Researcher: The target is a colicin from Pseudomonadota, with this sequence: MRTLPDWLVLCVWHALIGEIYPAIRAIALSLSDDRKLFICYYLDRHPKEFDWDSLEVVATNISASIGKEKISYIDIECKFSMGPIGSLDCFGGFAYCRRQYDLWAQMRQMKLSLKSPAECEYRFCRLLQRNQPAP

The starting minibinder is: SRRKRRRKRKIIQALFQEFFKVVIEPEGGVLRITYYFRGRRISYSEYLKRLKAFQPIRRAILKAQ

In silico complex, binder last:
Amino acid sequence: MRTLPDWLVLCVWHALIGEIYPAIRAIALSLSDDRKLFICYYLDRHPKEFDWDSLEVVATNISASIGKEKISYIDIECKFSMGPIGSLDCFGGFAYCRRQYDLWAQMRQMKLSLKSPAECEYRFCRLLQRNQPAP
Amino acid sequence: SRRKRRRKRKIIQALFQEFFKVVIEPEGGVLRITYYFRGRRISYSEYLKRLKAFQPIRRAILKAQ
Repeated sequence: MRTLPDWLVLCVWHALIGEIYPAIRAIALSLSDDRKLFICYYLDRHPKEFDWDSLEVVATNISASIGKEKISYIDIECKFSMGPIGSLDCFGGFAYCRRQYDLWAQMRQMKLSLKSPAECEYRFCRLLQRNQPAP
Repeated sequence: SRRKRRRKRKIIQALFQEFFKVVIEPEGGVLRITYYFRGRRISYSEYLKRLKAFQPIRRAILKAQ
């Protein structure tokens, strides 16, 4: 797995202009040694056809910015994830992270008796589901 | 299958690259971004319009057998 060079990050950021929507929690990238770019959306809900189509648009846009000599192929993935951003596999690095509110501090201020990270994550996910922003 | 979808995505990217090119150049603390369609420079507004027009073609290729 290659490090993410600046030119790639610029191409990805340009393609993301106007394409990020509230359900996207984070976007992670990797560049393989054989010049394959991988782009992963982490969503706060299960992926729908809309999410896959949206990422296909981004991948298509990126292909216009990158010559074949630098990137041979762009692959995509959409995943539902409810864990903290810090626990997500960032592959070669994040291109985008949605602002993460300090919900763990909120849970501690609510004086929840939580003994483990798994219990914190479970309750956080339940709170997020109940308080999911209109659409 | 995933292998078939990956092959279609390669076709889509190759086809798109035949029509569109975007050049991103960092210069003097700013980015210069230039858009081309079939070798002619076009505006960003025109690039977005043609990019939108390409999407039905992409979707059709992905849905083919």

Modeller: All structures and binding effects discussed here are computed predictions, not experimental measurements.

Researcher: The first round changes the binder's Q to H at position 55, in helix 2, where glutamine rests against target V57. What happens?

Modeller: It ranks about level with the starting design, so glutamine stays. Histidine also touches V57, and binder R5 gains a salt bridge to target E56, with no clear net benefit.

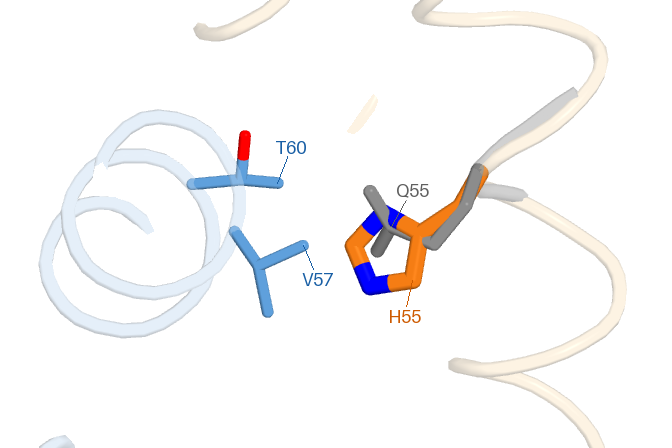
Q to H at position 55, with the old side chain in gray, the new one in orange, and target V57 and T60 in blue. Dashes in these pictures mark polar contacts in a single prediction; the discussion ignores those that don't recur across predictions.

Researcher: In the same helix, R59 lies against target D53 and forms a salt bridge with it. What about R to L at position 59?

Modeller: That ranks worse and is dropped. The variant has no reliably predicted placement on the target. Leucine cannot pair with a carboxylate, so losing the positive charge is a plausible cause.

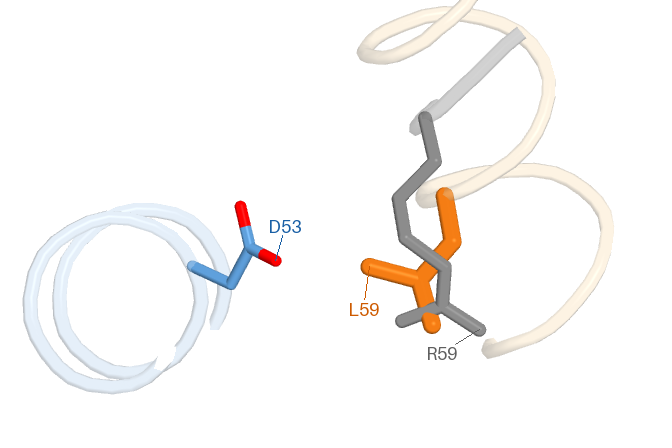
R to L at position 59, shown with target D53.

Researcher: Next come R to W at position 6, in helix 1, and K to Y at position 21, in strand 1. R6 has no consistent partner, and K21 only grazes target A64.

Modeller: The pair scores far below the starting design. The complex is too uncertain to read new contacts from, and the sparse old ones don't explain the drop or show which substitution is responsible.

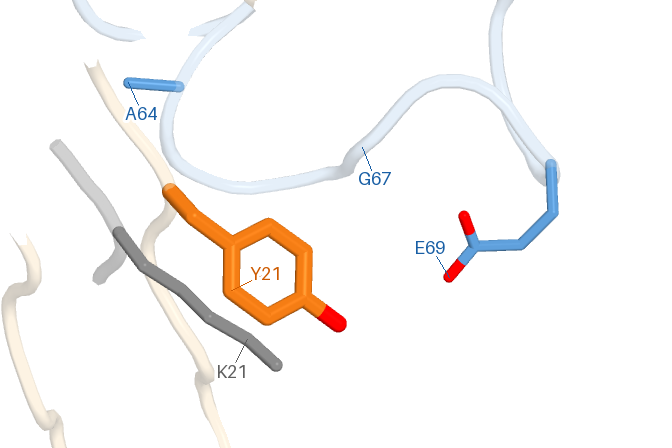
K to Y at position 21, near target A64, G67 and E69.

Researcher: How about R to E at position 6, A to S at position 14 and I to L at position 24? In helix 1, R6 lacks a steady contact and A14 brushes target K68. In strand 1, I24 sits against target C11 and H14.

Modeller: This ranks far better and becomes the best design so far, carrying all three forward. Binder E6 forms a salt bridge with target K36 and touches Y73, binder S14 hydrogen-bonds to target K68, and binder L24 meets target L10 and C11. Complementary charge, an added hydroxyl and a different hydrophobic fit could each contribute, but none is tested alone.

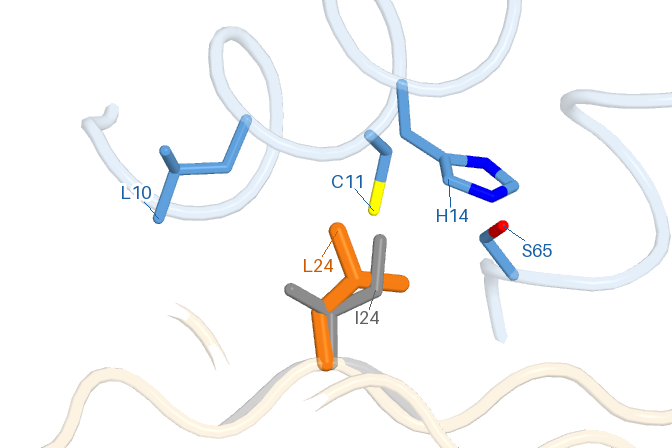
I to L at position 24, with target L10, C11, H14 and S65.

Researcher: That design then receives E to W at position 6, K to F at position 10 and I to M at position 33. E6 pairs with target K36, both E6 and K10 touch target Y73, and I33 in strand 2 meets target H14.

Modeller: Together they are predicted to be very harmful and are discarded. No dependable binding arrangement emerges. Replacing two charged helix residues with bulky aromatics removes a salt bridge and may crowd Y73, though methionine could share the blame.

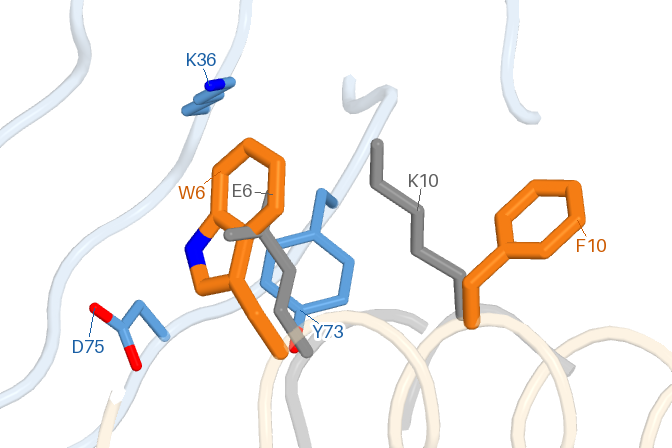
E to W at position 6 and K to F at position 10, with target K36, Y73 and D75.

Researcher: What of Q to I at position 13, Y to S at position 44 and Y to V at position 47? Q13 in helix 1 contacts target S63 and I74, hydrogen-bonding to the latter's backbone. In helix 2, Y44 skims target H14 and I17, while Y47 touches and hydrogen-bonds to target N61.

Modeller: The variant ranks far worse than the best design so far, and its placement is uncertain. Isoleucine and valine cannot make side-chain hydrogen bonds, and two aromatic rings disappear. Any of these losses might matter.

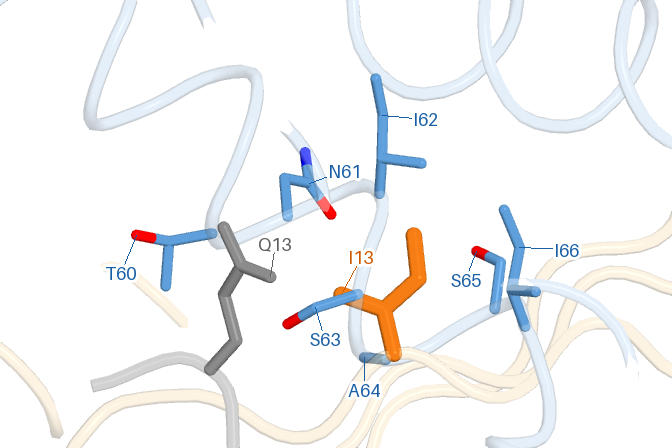
Q to I at position 13, overlaid on the earlier design's pose beside target residues T60 through I66.

Researcher: And K to L at position 21 alone? That lysine makes only glancing contact with target A64.

Modeller: It is expected to hurt badly, so lysine stays. Leucine grazes A64 just as lightly, which leaves the result unexplained by the contacts.

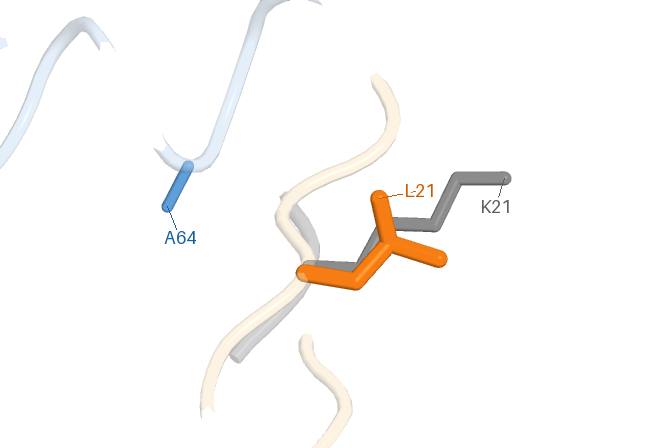
K to L at position 21, next to target A64.

Researcher: The next round combines S to E at position 14, F to A at position 16 and Q to E at position 55. S14 hydrogen-bonds to target K68, F16 in helix 1 covers target T60 and A64, and Q55 touches target V57.

Modeller: It scores far below the best design so far. Binder E14 makes a salt bridge with K68 and E55 still meets V57, but A16 hardly reaches T60. One possibility is that E55 sits poorly near the target's acidic D53 and E56, though the three effects cannot be separated. A new salt bridge does not guarantee a better design.

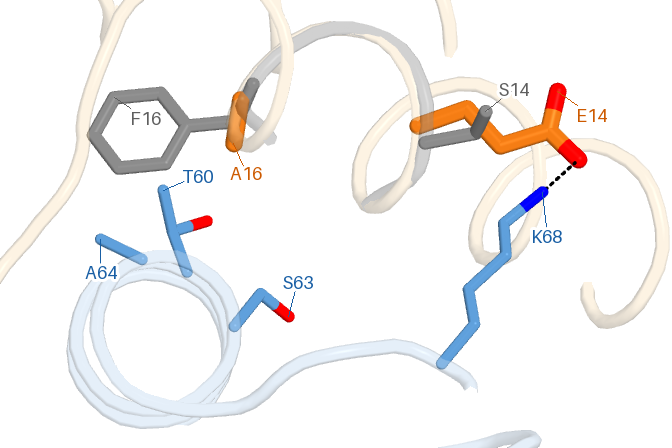
F to A at position 16 and S to E at position 14, with target T60, S63, A64 and K68.

Researcher: Suppose F to A at position 16 comes with P to K at position 56. F16 again starts against target T60 and A64, and the binder's P56, in helix 2, has no regular target contact.

Modeller: That pair ranks better, and both join the best design so far. A16 nestles against target S63 and A64, while K56 finds no steady partner. Binder Q13 now touches target Y73. Binder Q17 gains a hydrogen bond to the backbone of target I71, and its bond to S63 becomes backbone to backbone, although binder V22 loses its hold on A64. Alanine may let helix 1 settle closer, and removing proline may stabilize helix 2. Neither is isolated, but alanine at 16 is evidently not harmful in every setting.

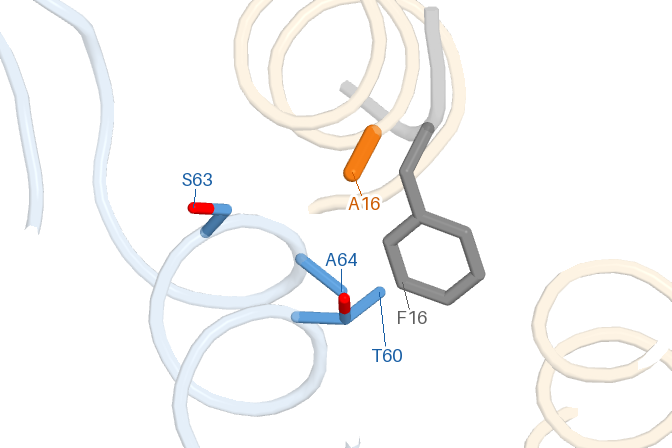
F to A at position 16, beside target T60, S63 and A64.

Researcher: Now take R to K at position 9, K to R at position 21 and I to F at position 33. R9 in helix 1 forms salt bridges with target E56 and D75, hydrogen-bonds to Y73, and leans on Y73 and I76. K21 now has a backbone hydrogen bond with target A64 and a salt bridge to E69. I33 touches target H14.

Modeller: The ranking hardly moves, and none is kept. K9 holds only E56. R21 preserves both interactions and adds target I66, while F33 reaches target L10 as well as H14. Binder Y47 and L51 gain contact with A64, and binder L62 leaves E56. The gains and losses may cancel.

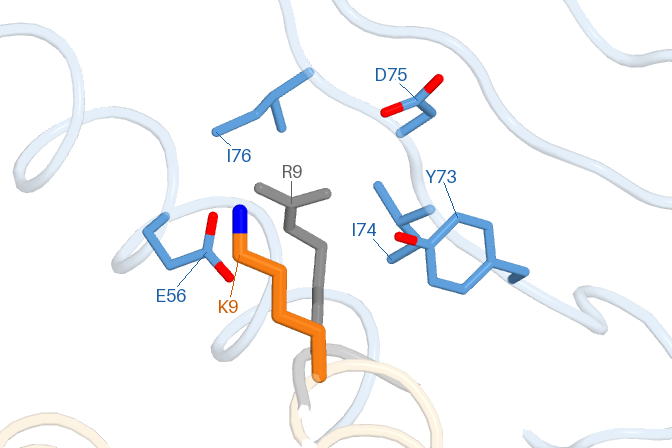
R to K at position 9, with target E56, Y73, I74, D75 and I76.

Researcher: What follows from Y to F at position 35, Y to F at position 44 and F to I at position 54? Y35 in strand 2 touches and hydrogen-bonds to target H14, Y44 has no stable contact, and F54 in helix 2 rests on target T60.

Modeller: The combination is predicted to be very harmful. Neither new phenylalanine engages the target consistently, and I54 only brushes T60. Binder Q17 and V22 also lose backbone hydrogen bonds to target S63 and S65, respectively. The hydroxyl at 35, the ring at 54, or both probably help seat the binder.

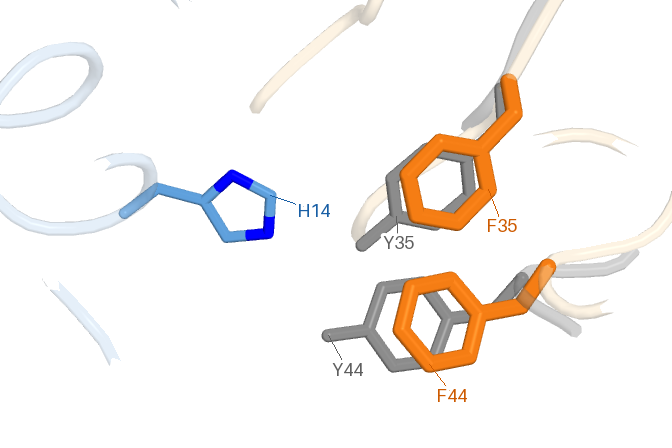
Y to F at positions 35 and 44, with target H14.

Researcher: Then there are K to I at position 10, F to L at position 20 and R to Y at position 59. K10 contacts target Y73, F20 in strand 1 lies on target A64, and R59 pairs with target D53.

Modeller: These rank far worse than the best design so far. I10 still meets Y73, but L20 scarcely reaches A64 and Y59 has no lasting contact. Nearby contacts reshuffle, with binder I12 gaining target T60 and binder A16 losing target S63. The missing salt bridge is a reasonable suspect, since leucine at 59 also hurts, but reduced packing at 20 may contribute.

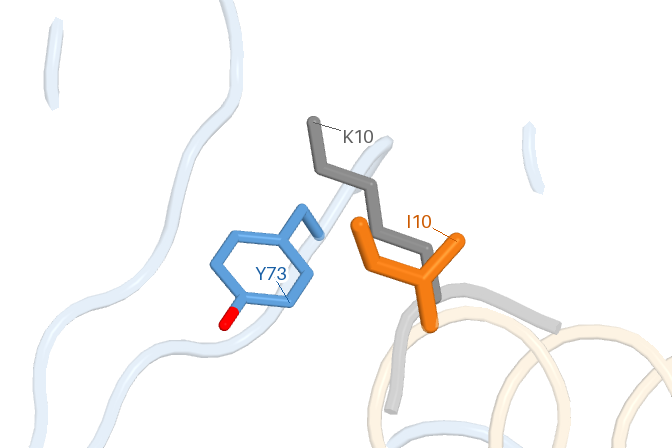
K to I at position 10, beside target Y73.

Researcher: How does K to L at position 21 fare in the current design, where K21 bonds to the backbone of target A64 and pairs with E69?

Modeller: Here it is predicted to be harmless, ranking about the same, and is not adopted. Leucine keeps the backbone bond, which needs no particular side chain, and gives up the salt bridge. That bridge therefore looks dispensable. The same substitution hurts badly in the earlier design, a difference the contacts don't account for.

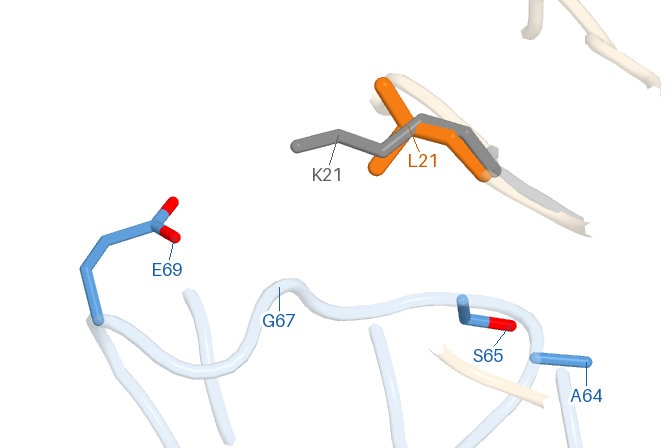
K to L at position 21, with target A64, S65, G67 and E69.

Researcher: What about F to A at position 20 alone, where the ring sits against target A64?

Modeller: It scores far below the best design so far. Alanine makes only faint contact with A64. The backbone bonds from binder Q17 and V22 to target S63 and S65 vanish, as does the salt bridge from binder K21 to target E69. The large ring likely fills the space over the small target alanine and steadies its neighbours, which also fits leucine's poor reach there.

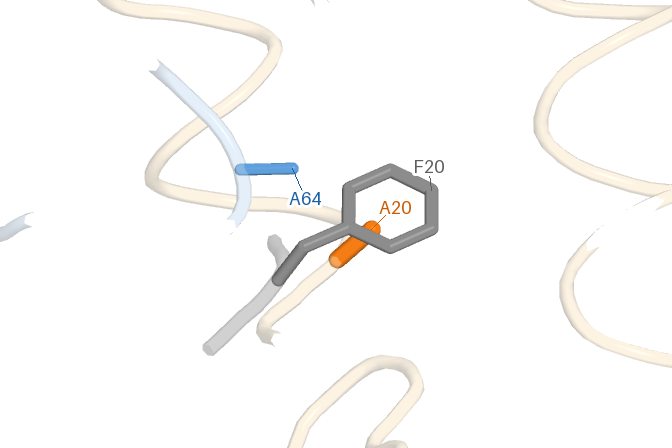
F to A at position 20, facing target A64.

Researcher: Consider Q to N at position 17, in helix 1. Q17 touches target S63 and K68, shares a backbone hydrogen bond with S63, and bonds to the backbones of target I66 and I71.

Modeller: That is expected to hurt greatly, so glutamine remains. Asparagine bonds to the backbones of S63 and I66 but loses I71 and the packing. Binder V22 shifts its backbone bond from target S65 to A64, and binder K21 loses target E69. With one fewer methylene, the amide probably cannot reach as far into this target loop.

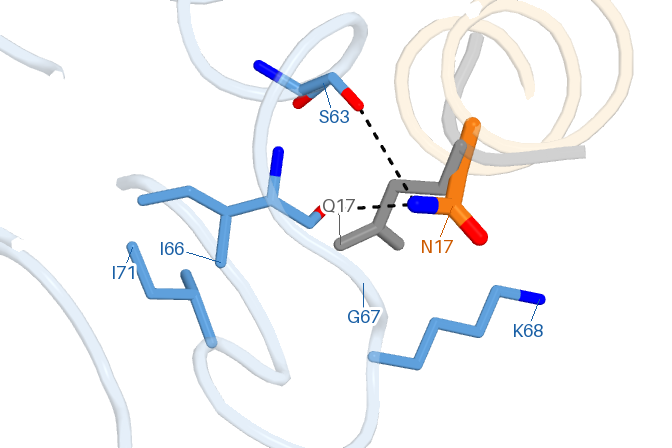
Q to N at position 17, with target S63, I66, G67, K68 and I71.

Researcher: And L to F at position 24, where leucine in strand 1 contacts target L10 and C11?

Modeller: It scores above the best design so far and is kept. Phenylalanine retains both contacts and adds target H14. Its broader ring seems to span a patch of target helix that isoleucine and leucine each cover only partly.

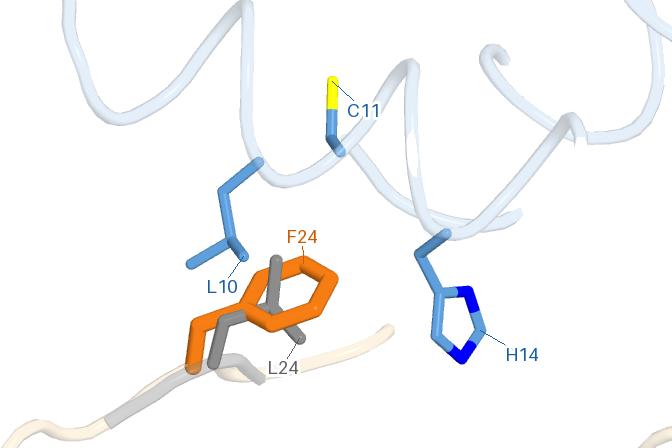
L to F at position 24, with target L10, C11 and H14.

Researcher: Which design is best overall?

Modeller: The one with F24, which ranks far better than the start and has a confidently predicted interface. It also carries E6, S14, A16 and K56: SRRKRERKRKIIQSLAQEFFKVVFEPEGGVLRITYYFRGRRISYSEYLKRLKAFQKIRRAILKAQ

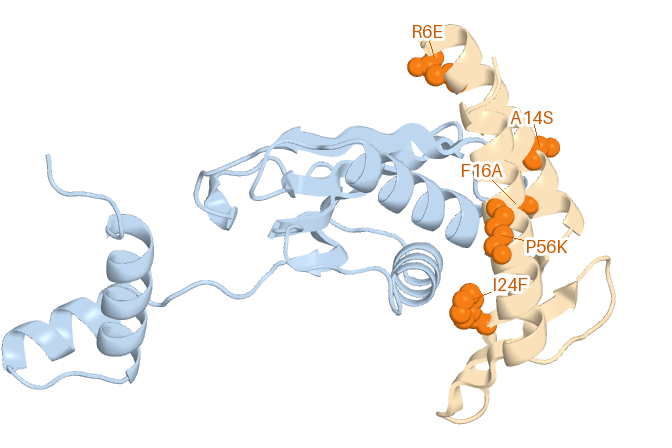
The whole final complex, with the target in pale blue, the binder in pale orange, and side chains that differ from the start as orange spheres.

Researcher: So what does this target want from a binder?

Modeller: The predictions favor a close fit around target S63, A64 and the following loop. The clearest evidence, from single substitutions, supports a binder with glutamine at 17 to reach the loop backbone, phenylalanine at 20 over target A64, phenylalanine at 24 across target L10, C11 and H14, and arginine at 59 opposite target D53.

Grouped substitutions give less certain support to binder E6 facing target K36, S14 facing target K68, and A16 together with K56. They also suggest keeping binder Q13, Y35 and Y47 for hydrogen bonds and F54 for packing. Binder R9 links target E56 and D75, though lysine is tolerated in one combination.

The predictions argue against shortening the amide at 17, shrinking the ring at 20 or removing the charge at 59, and more tentatively against bulky aromatics at 6 and 10. Lysine is a safer choice than leucine at 21, where the predicted effect depends on the rest of the binder.